# Designing a minibinder against a MerR family regulator

A binder for this site on a MerR family transcriptional regulator from the Terrabacteria group faces a mixed chemical problem. Tyrosines, leucines and alanines offer surface to bury, but among them lie histidine, serine, arginine and exposed backbone groups that need polar partners once water is displaced.

Target sequence: MLRIGEAARQAGVSPHALRYYESLGLIRCRRSGSGYRLYDRETLERVRFIRRAAQLGFTLEEIAQILQLRDEGRAPCSQVVAWLDEKIDHLNAQIRVLTGLRAELIALRSQAPAVPADPSGYSSGYCALLEGRAGPIPAAATRPSDHGRARSPSRAHPLRRRHGRQEGR

Starting binder, 70 residues: MRERIRRAIRELAEQQGQGFDDLLSLFDYFVENAEDDGDPDEGFANFFRVFGEMYPHQAEELQRELRRAR

Predicted complex (target, then binder):
Amino acid sequence: MLRIGEAARQAGVSPHALRYYESLGLIRCRRSGSGYRLYDRETLERVRFIRRAAQLGFTLEEIAQILQLRDEGRAPCSQVVAWLDEKIDHLNAQIRVLTGLRAELIALRSQAPAVPADPSGYSSGYCALLEGRAGPIPAAATRPSDHGRARSPSRAHPLRRRHGRQEGR
Amino acid sequence: MRERIRRAIRELAEQQGQGFDDLLSLFDYFVENAEDDGDPDEGFANFFRVFGEMYPHQAEELQRELRRAR
């Protein structure tokens, strides 16, 4: 039986994490005659599992269900595999979206190799490259790329514009 | 401070969705619902400590978002 400081050190977490997991009902500990929390080795293994699963993106609800199955004497592996498949599918979908966005940005960048230093486009409107009006890029119509935020009010959906701050709201 | 961090977590949850709701629960535990009379900076320090232990990928994103909001 270990006190909270040593238990936390052996489990690789802070003592505050142990108290948090207990508050969620994910672990239980015993109390000494003096009132201190005491942790056994099985509880430390449970804490290590909770930490690892959280780091892999499992929600606290998913973690609680896995622990409940184990507490009922059931092997949770099929449920874990199902959730891993879902998380992998989600990540693959995000990778596809991000890969497509990167390809679009590369294509836009390749259309602007002669971007001029002339700032004449700043005072009259938006960047023609981003608005889709540029074929060969007119030297005077583009903005410097590090200005990537002057979006408002509707907050420009494709990605966002962000003006947003900002305001009032 | 509390509201700024809570808003940043909520915005990230809306944009990405990936476990940021659990981050709100963590923030509430250490900052909003903590036993009072403690040092407010201690609640934030404990939040960020446990946050980095449990959610290292989201912790990086939140810190980037908070730096932008400065």

All structures and binding outcomes here come from computational prediction, not from measurement.

At the start, binder helix 2 lays L26, Y29 and F30 around target Y20, while helix 3 brings N46, V50, E53 and M54 against a patch that includes target S14, H16, A17 and Q55. Each mutant is made from the best design so far, the current lead, and compared with it.

## Mutant 1: D22R and F30L

This pair ranks far worse, and the starting design remains the lead. In helix 2, binder D22 hydrogen-bonds to the backbone of target L60, and binder F30 rests against target H16 and Y20. Arginine cannot accept hydrogen bonds as aspartate does, and leucine lacks an aromatic face. Either loss could matter, but the mutant has no reliable placement on the target to inspect.

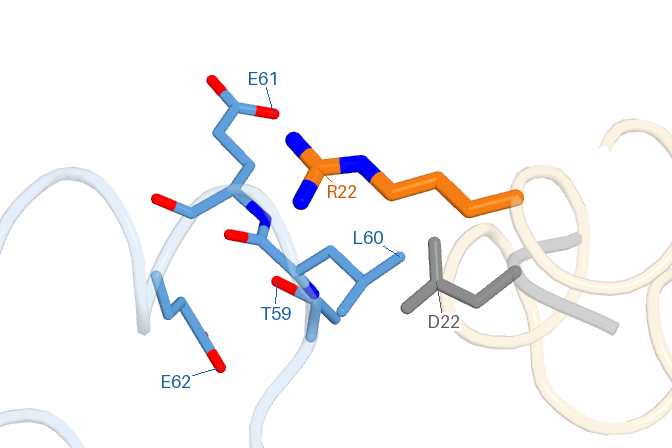
D22R overlaid on the earlier design's pose, with the old side chain gray, the new one orange, and target T59, L60, E61 and E62 blue. In every panel, a dashed line is a polar contact in that particular model; the description keeps to bonds found in a majority of the models.

## Mutant 2: R49I

R49I is predicted to stabilize the complex and is carried forward. The arginine in binder helix 3 lies against target S14, whereas isoleucine only grazes it. Added contact therefore cannot explain the gain. Perhaps a long, flexible, charged side chain costs more to confine here than it returns.

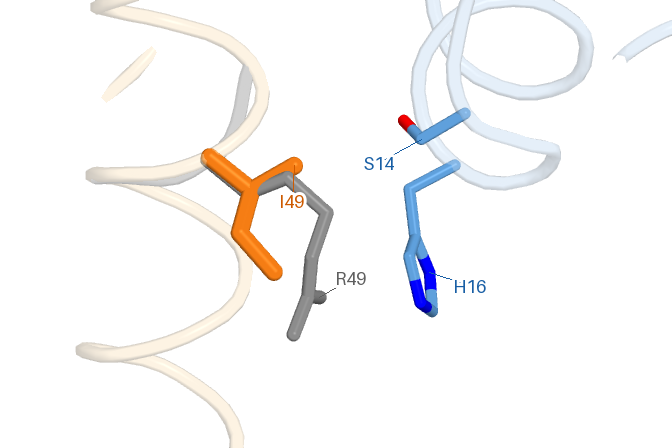
R49I beside target S14 and H16.

## Mutant 3: F30L and V50L

The mutant comes out far behind in the prediction and is dropped. In the lead, binder V50 in helix 3 fits against target H16 and A17, and binder F30 covers target H16 and Y20. No dependable binding arrangement emerges after the changes. A longer leucine at position 50 may crowd the site, or losing the ring may be enough. F30L recurs from mutant 1, but neither mutant isolates it.

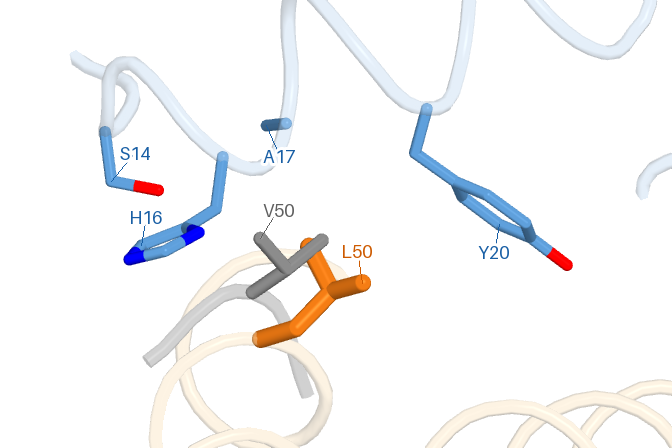
V50L with target S14, H16, A17 and Y20.

## Mutant 4: I49H and E53M

Together these are predicted to destabilize the complex greatly, so the lead stands. Binder I49 only brushes target S14, but E53, a turn along helix 3, touches target V13 and hydrogen-bonds to both the side chain and backbone of target S14. The mutant's position is uncertain. Methionine has no carboxylate to satisfy that loop, which makes E53M the likelier cause, although the histidine may contribute.

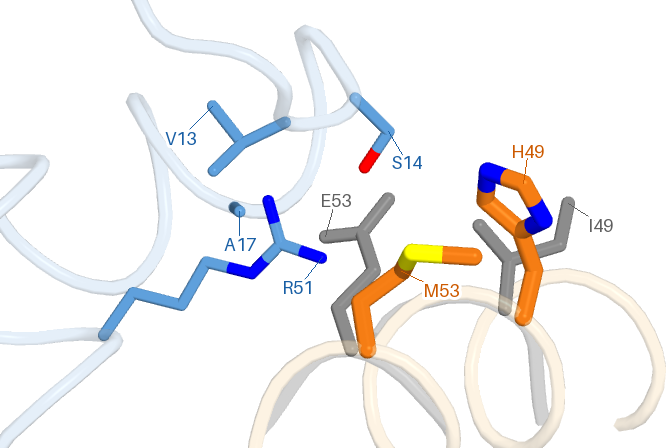
E53M and I49H superimposed on the earlier pose, near target V13, S14, A17 and R51.

## Mutant 5: D37S and R64E

This mutant ranks better and becomes the current lead. Binder positions 37, in helix 2, and 64, in helix 4, make no lasting contact with the target before or after. The interface does not explain the gain, which might reflect the redistribution of charge within the binder.

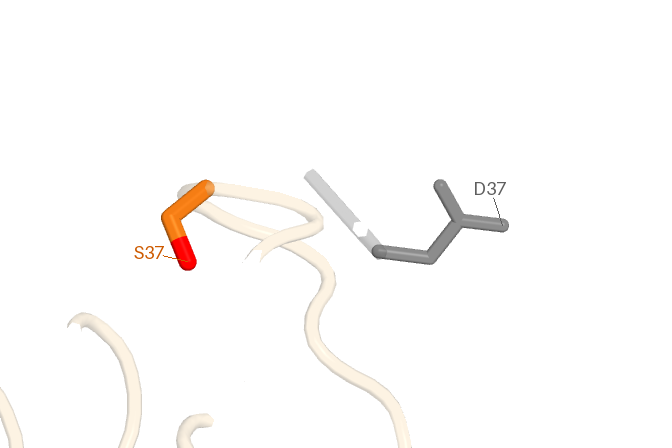
D37S, with the old binder overlaid on the new pose and no target residue close enough to draw.

## Mutant 6: N33E, P40L and A59L

The combination comes out ahead in the prediction, and all three mutations are kept. In helix 2, binder N33 has no regular partner, but E33 forms a salt bridge with target R19. Binder positions 40 and 59 stay off the interface, and binder F30 loses its contact with target Y20.

The new charge pair is a plausible source of the gain. However, leucine could also help the fold by replacing proline in helix 3 or alanine in helix 4, so the credit cannot be assigned.

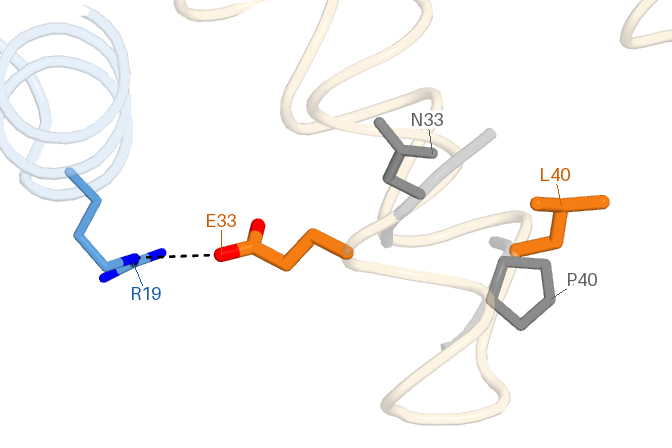
N33E and P40L with target R19, the old binder superimposed on the new pose.

## Mutant 7: G19N, S25T and A34G

These mutations are predicted to stabilize the complex and pass into the lead. Binder N19, in a loop, reaches target T59, which glycine does not. In helix 2, binder S25 gives up a hydrogen bond it makes to target Y20 in the preceding lead, and T25 only skims target Y20 and L24. Binder position 34 remains out of contact, while F30 regains target Y20. Added packing may outweigh the lost hydrogen bond, though the individual effects are unresolved.

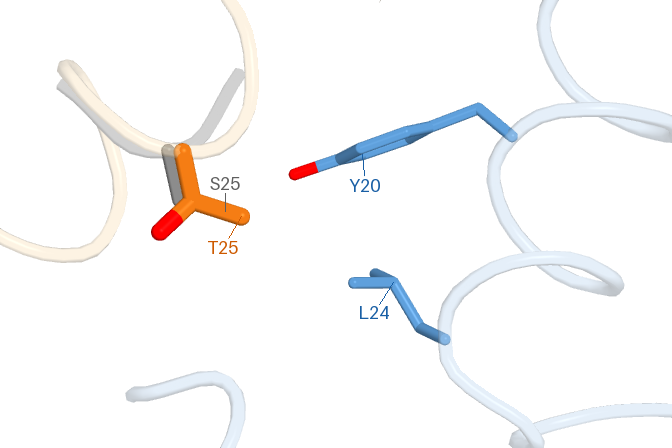
S25T next to target Y20 and L24.

## Mutant 8: T25R, V31A and E65L

The ranking is essentially unchanged, and the lead is retained. Binder R25 leans on target L24 more fully than threonine does, probably through its hydrocarbon stem. Binder positions 31 and 65, in helices 2 and 4, have no sustained target contact in either form. The binder shifts on the target without a net benefit.

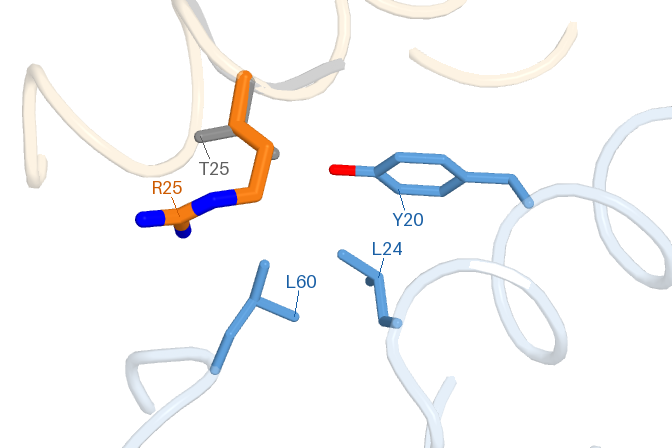
T25R with target Y20, L24 and L60.

## Mutant 9: N19L, T25H and F47L

This set ranks worse and is not kept. Binder L19 meets target T59 as asparagine does, while binder H25 keeps a faint contact with target Y20 but none with target L24. Binder position 47, in helix 3, stays off the interface. Shrinking it could disturb the binder's own packing, and the binding position does move, but the contacts give no clear cause.

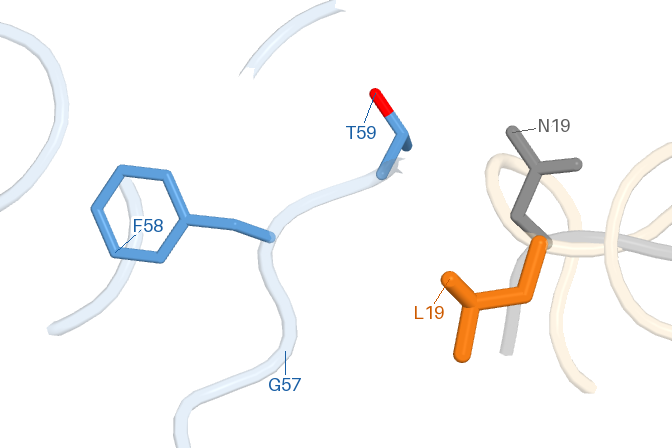
N19L near target G57, F58 and T59.

## Mutant 10: E33Q, V50A and E53R

The prediction puts this mutant far behind the lead, which stays in place. Glutamine removes the charge that pairs with target R19, alanine offers less surface to target H16 and A17, and arginine replaces the carboxylate that engages target S14. No trustworthy complex results, and any of these changes could be responsible.

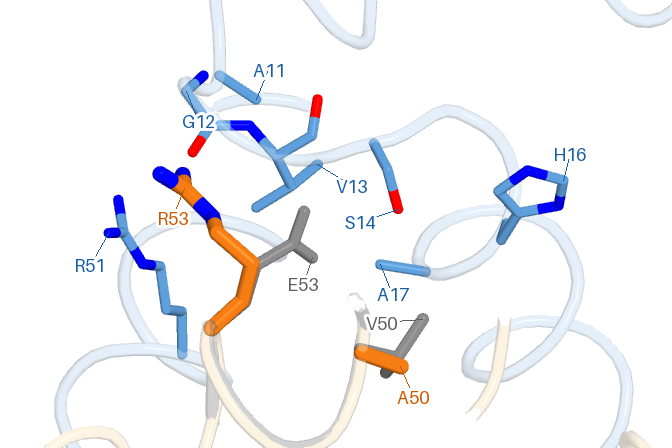
E53R and V50A overlaid on the earlier pose, with target residues including V13, S14, H16, A17 and R51.

## Mutant 11: T25R

On its own, T25R comes out about level with the lead and is not adopted. The light touch of binder T25 on target Y20 and L24 again gives way to arginine packing against that leucine, and the binder moves. A fuller contact need not make a better design.

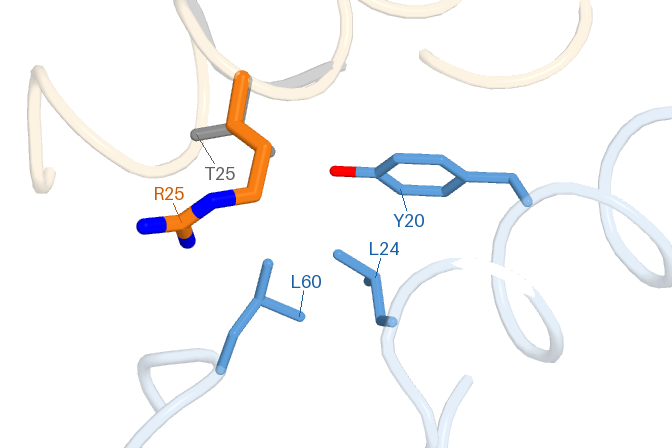
T25R alongside target Y20, L24 and L60.

## Mutant 12: T25R and F27L

The pair ranks about the same, leaving the lead unchanged. Binder R25 once more settles against target L24 as the binder shifts. Neither phenylalanine nor leucine at binder position 27 engages the target, and comparison with mutant 11 suggests that this helix 2 ring is dispensable.

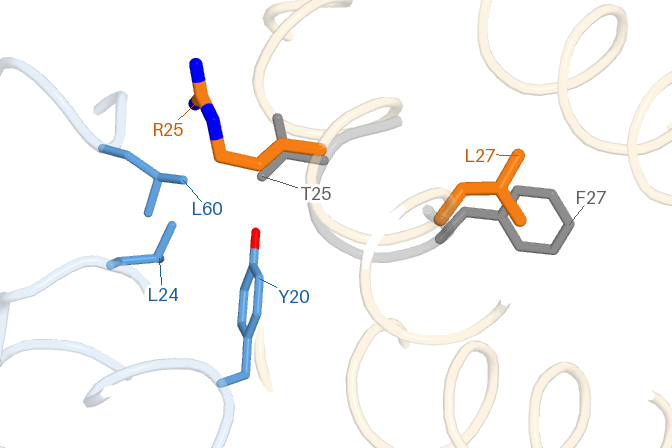
T25R and F27L with target Y20, L24 and L60.

## Mutant 13: D36E

D36E is predicted neither to stabilize nor to destabilize the complex appreciably, and is set aside. It lengthens a helix 2 side chain while preserving its charge. Although the binder repositions, neither acid holds a contact with the target, which fits the neutral result.

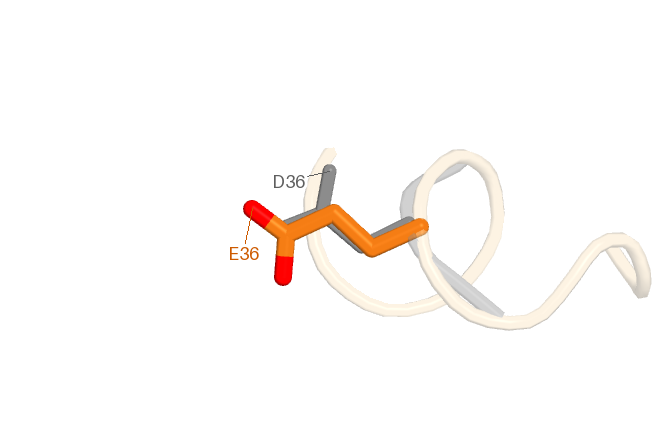
D36E, with no target residue near enough to show.

## Mutant 14: Y29L and E53D

A large destabilization is predicted, and both mutations are discarded. Binder Y29 in helix 2 lies against target Y20 and S23, and leucine would offer them a smaller surface. Aspartate keeps the charge of binder E53 but is a methylene shorter, so it may fall short of target S14. With no credible placement for the mutant, lost reach and lost ring remain competing explanations.

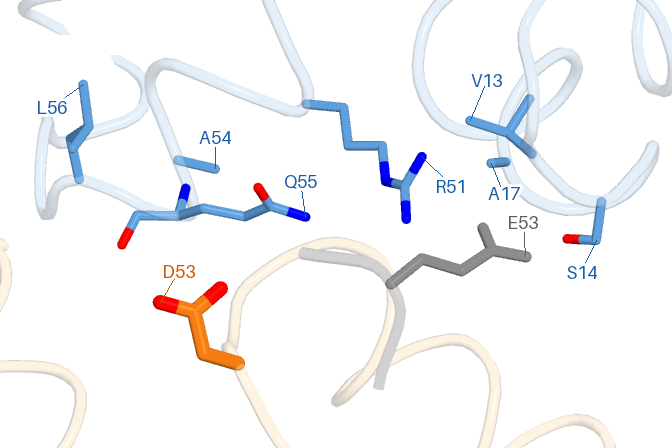
E53D superimposed on the earlier pose, among target residues including V13, S14, R51 and Q55.

## Mutant 15: E32R and G52A

This mutant roughly ties with the lead and does not replace it. Binder positions 32, in helix 2, and 52, in helix 3, lack persistent target contacts before and after. The binder's placement changes, but the charge reversal and added methyl group appear tolerated together.

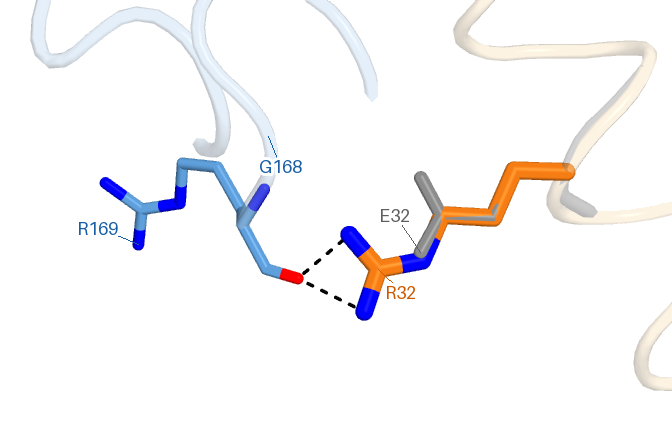
E32R with target G168 and R169, the old binder overlaid on the new pose.

## Mutant 16: E14N, Y29K and V50A

These rank far worse, and the lead holds. Binder E14 in helix 1 is off the interface, whereas binder Y29 covers target Y20 and S23, and binder V50 covers target H16 and A17. The mutant cannot be placed with confidence. Exchanging a ring for a flexible cation and trimming the valine probably erode packing on both helices, though neither change is tested alone.

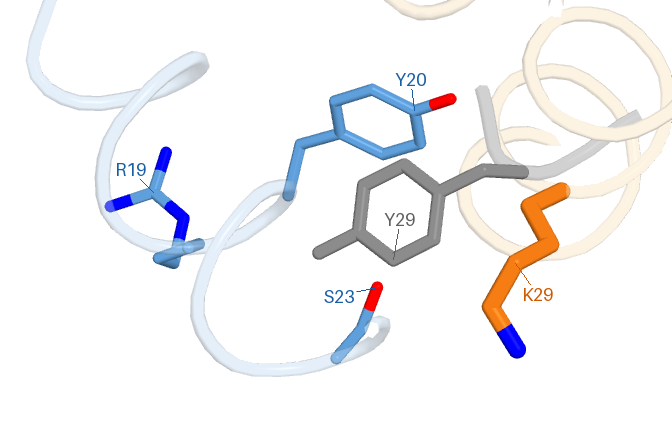
Y29K laid over the earlier pose, near target R19, Y20 and S23.

## Mutant 17: I49R, H57Y and E61V

The prediction is about even, so the lead is kept. Binder R49 restores fuller contact with target S14. In helix 4, binder Y57 grazes target Q55 just as histidine does, and binder position 61 stays out of contact. Reversing R49I might be expected to hurt, given mutant 2. The accompanying mutations may compensate, or that preference may depend on the rest of the sequence.

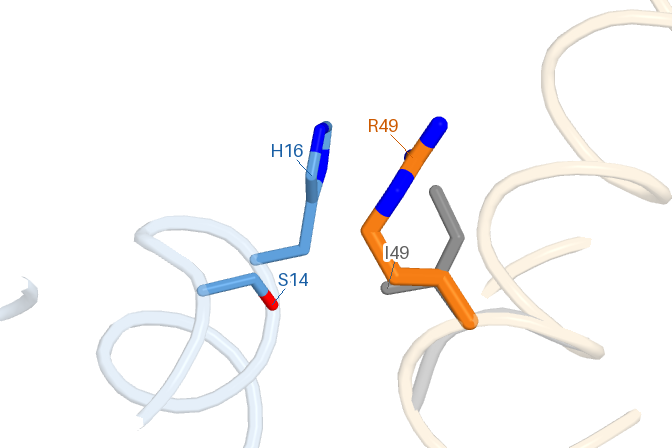
I49R beside target S14 and H16.

## The final design

The best design is mutant 7, which carries G19N, S25T, N33E, A34G, D37S, P40L, R49I, A59L and R64E. It ranks far better than the start, and its interface is predicted with confidence.

Final sequence: MRERIRRAIRELAEQQGQNFDDLLTLFDYFVEEGEDSGDLDEGFANFFIVFGEMYPHQLEELQEELRRAR

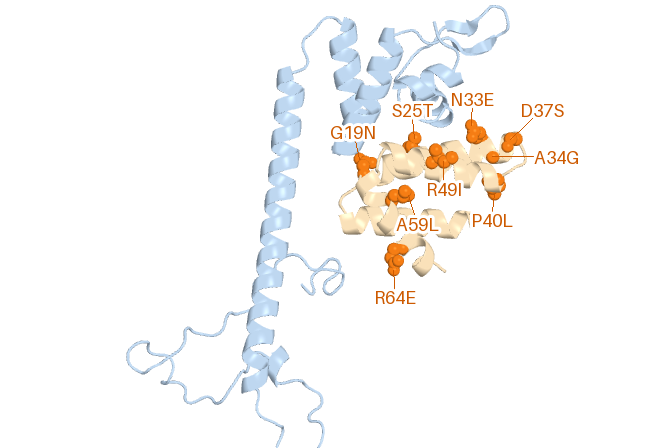
The whole final complex, with the target pale blue, the binder pale orange, and side chains that differ from the start as orange spheres.

## What this target wants from a binder

The predictions favor a closely fitted hydrophobic center. Binder L26, M54 and the aromatic Y29 and F30 surround target Y20, while a compact valine at binder position 50 meets target H16 and A17.

Around that center, they favor polar groups with suitable reach: binder D22 for the backbone of target L60, binder N46 for target H16, and binder E53 for target S14. Binder E33 opposite target R19 and binder N19 against target T59 extend the rim, although each arrives with other mutations. Positions off the interface also deserve attention, since D37S with R64E improves the ranking without contacting the target.

Arginine at binder position 25 adds contact but no predicted advantage. The changes to avoid are those that remove the rings at binder positions 29 and 30, resize V50, or replace the acids at 22 and 53. Their separate costs are unknown, but every combination that alters one of these positions ranks far worse.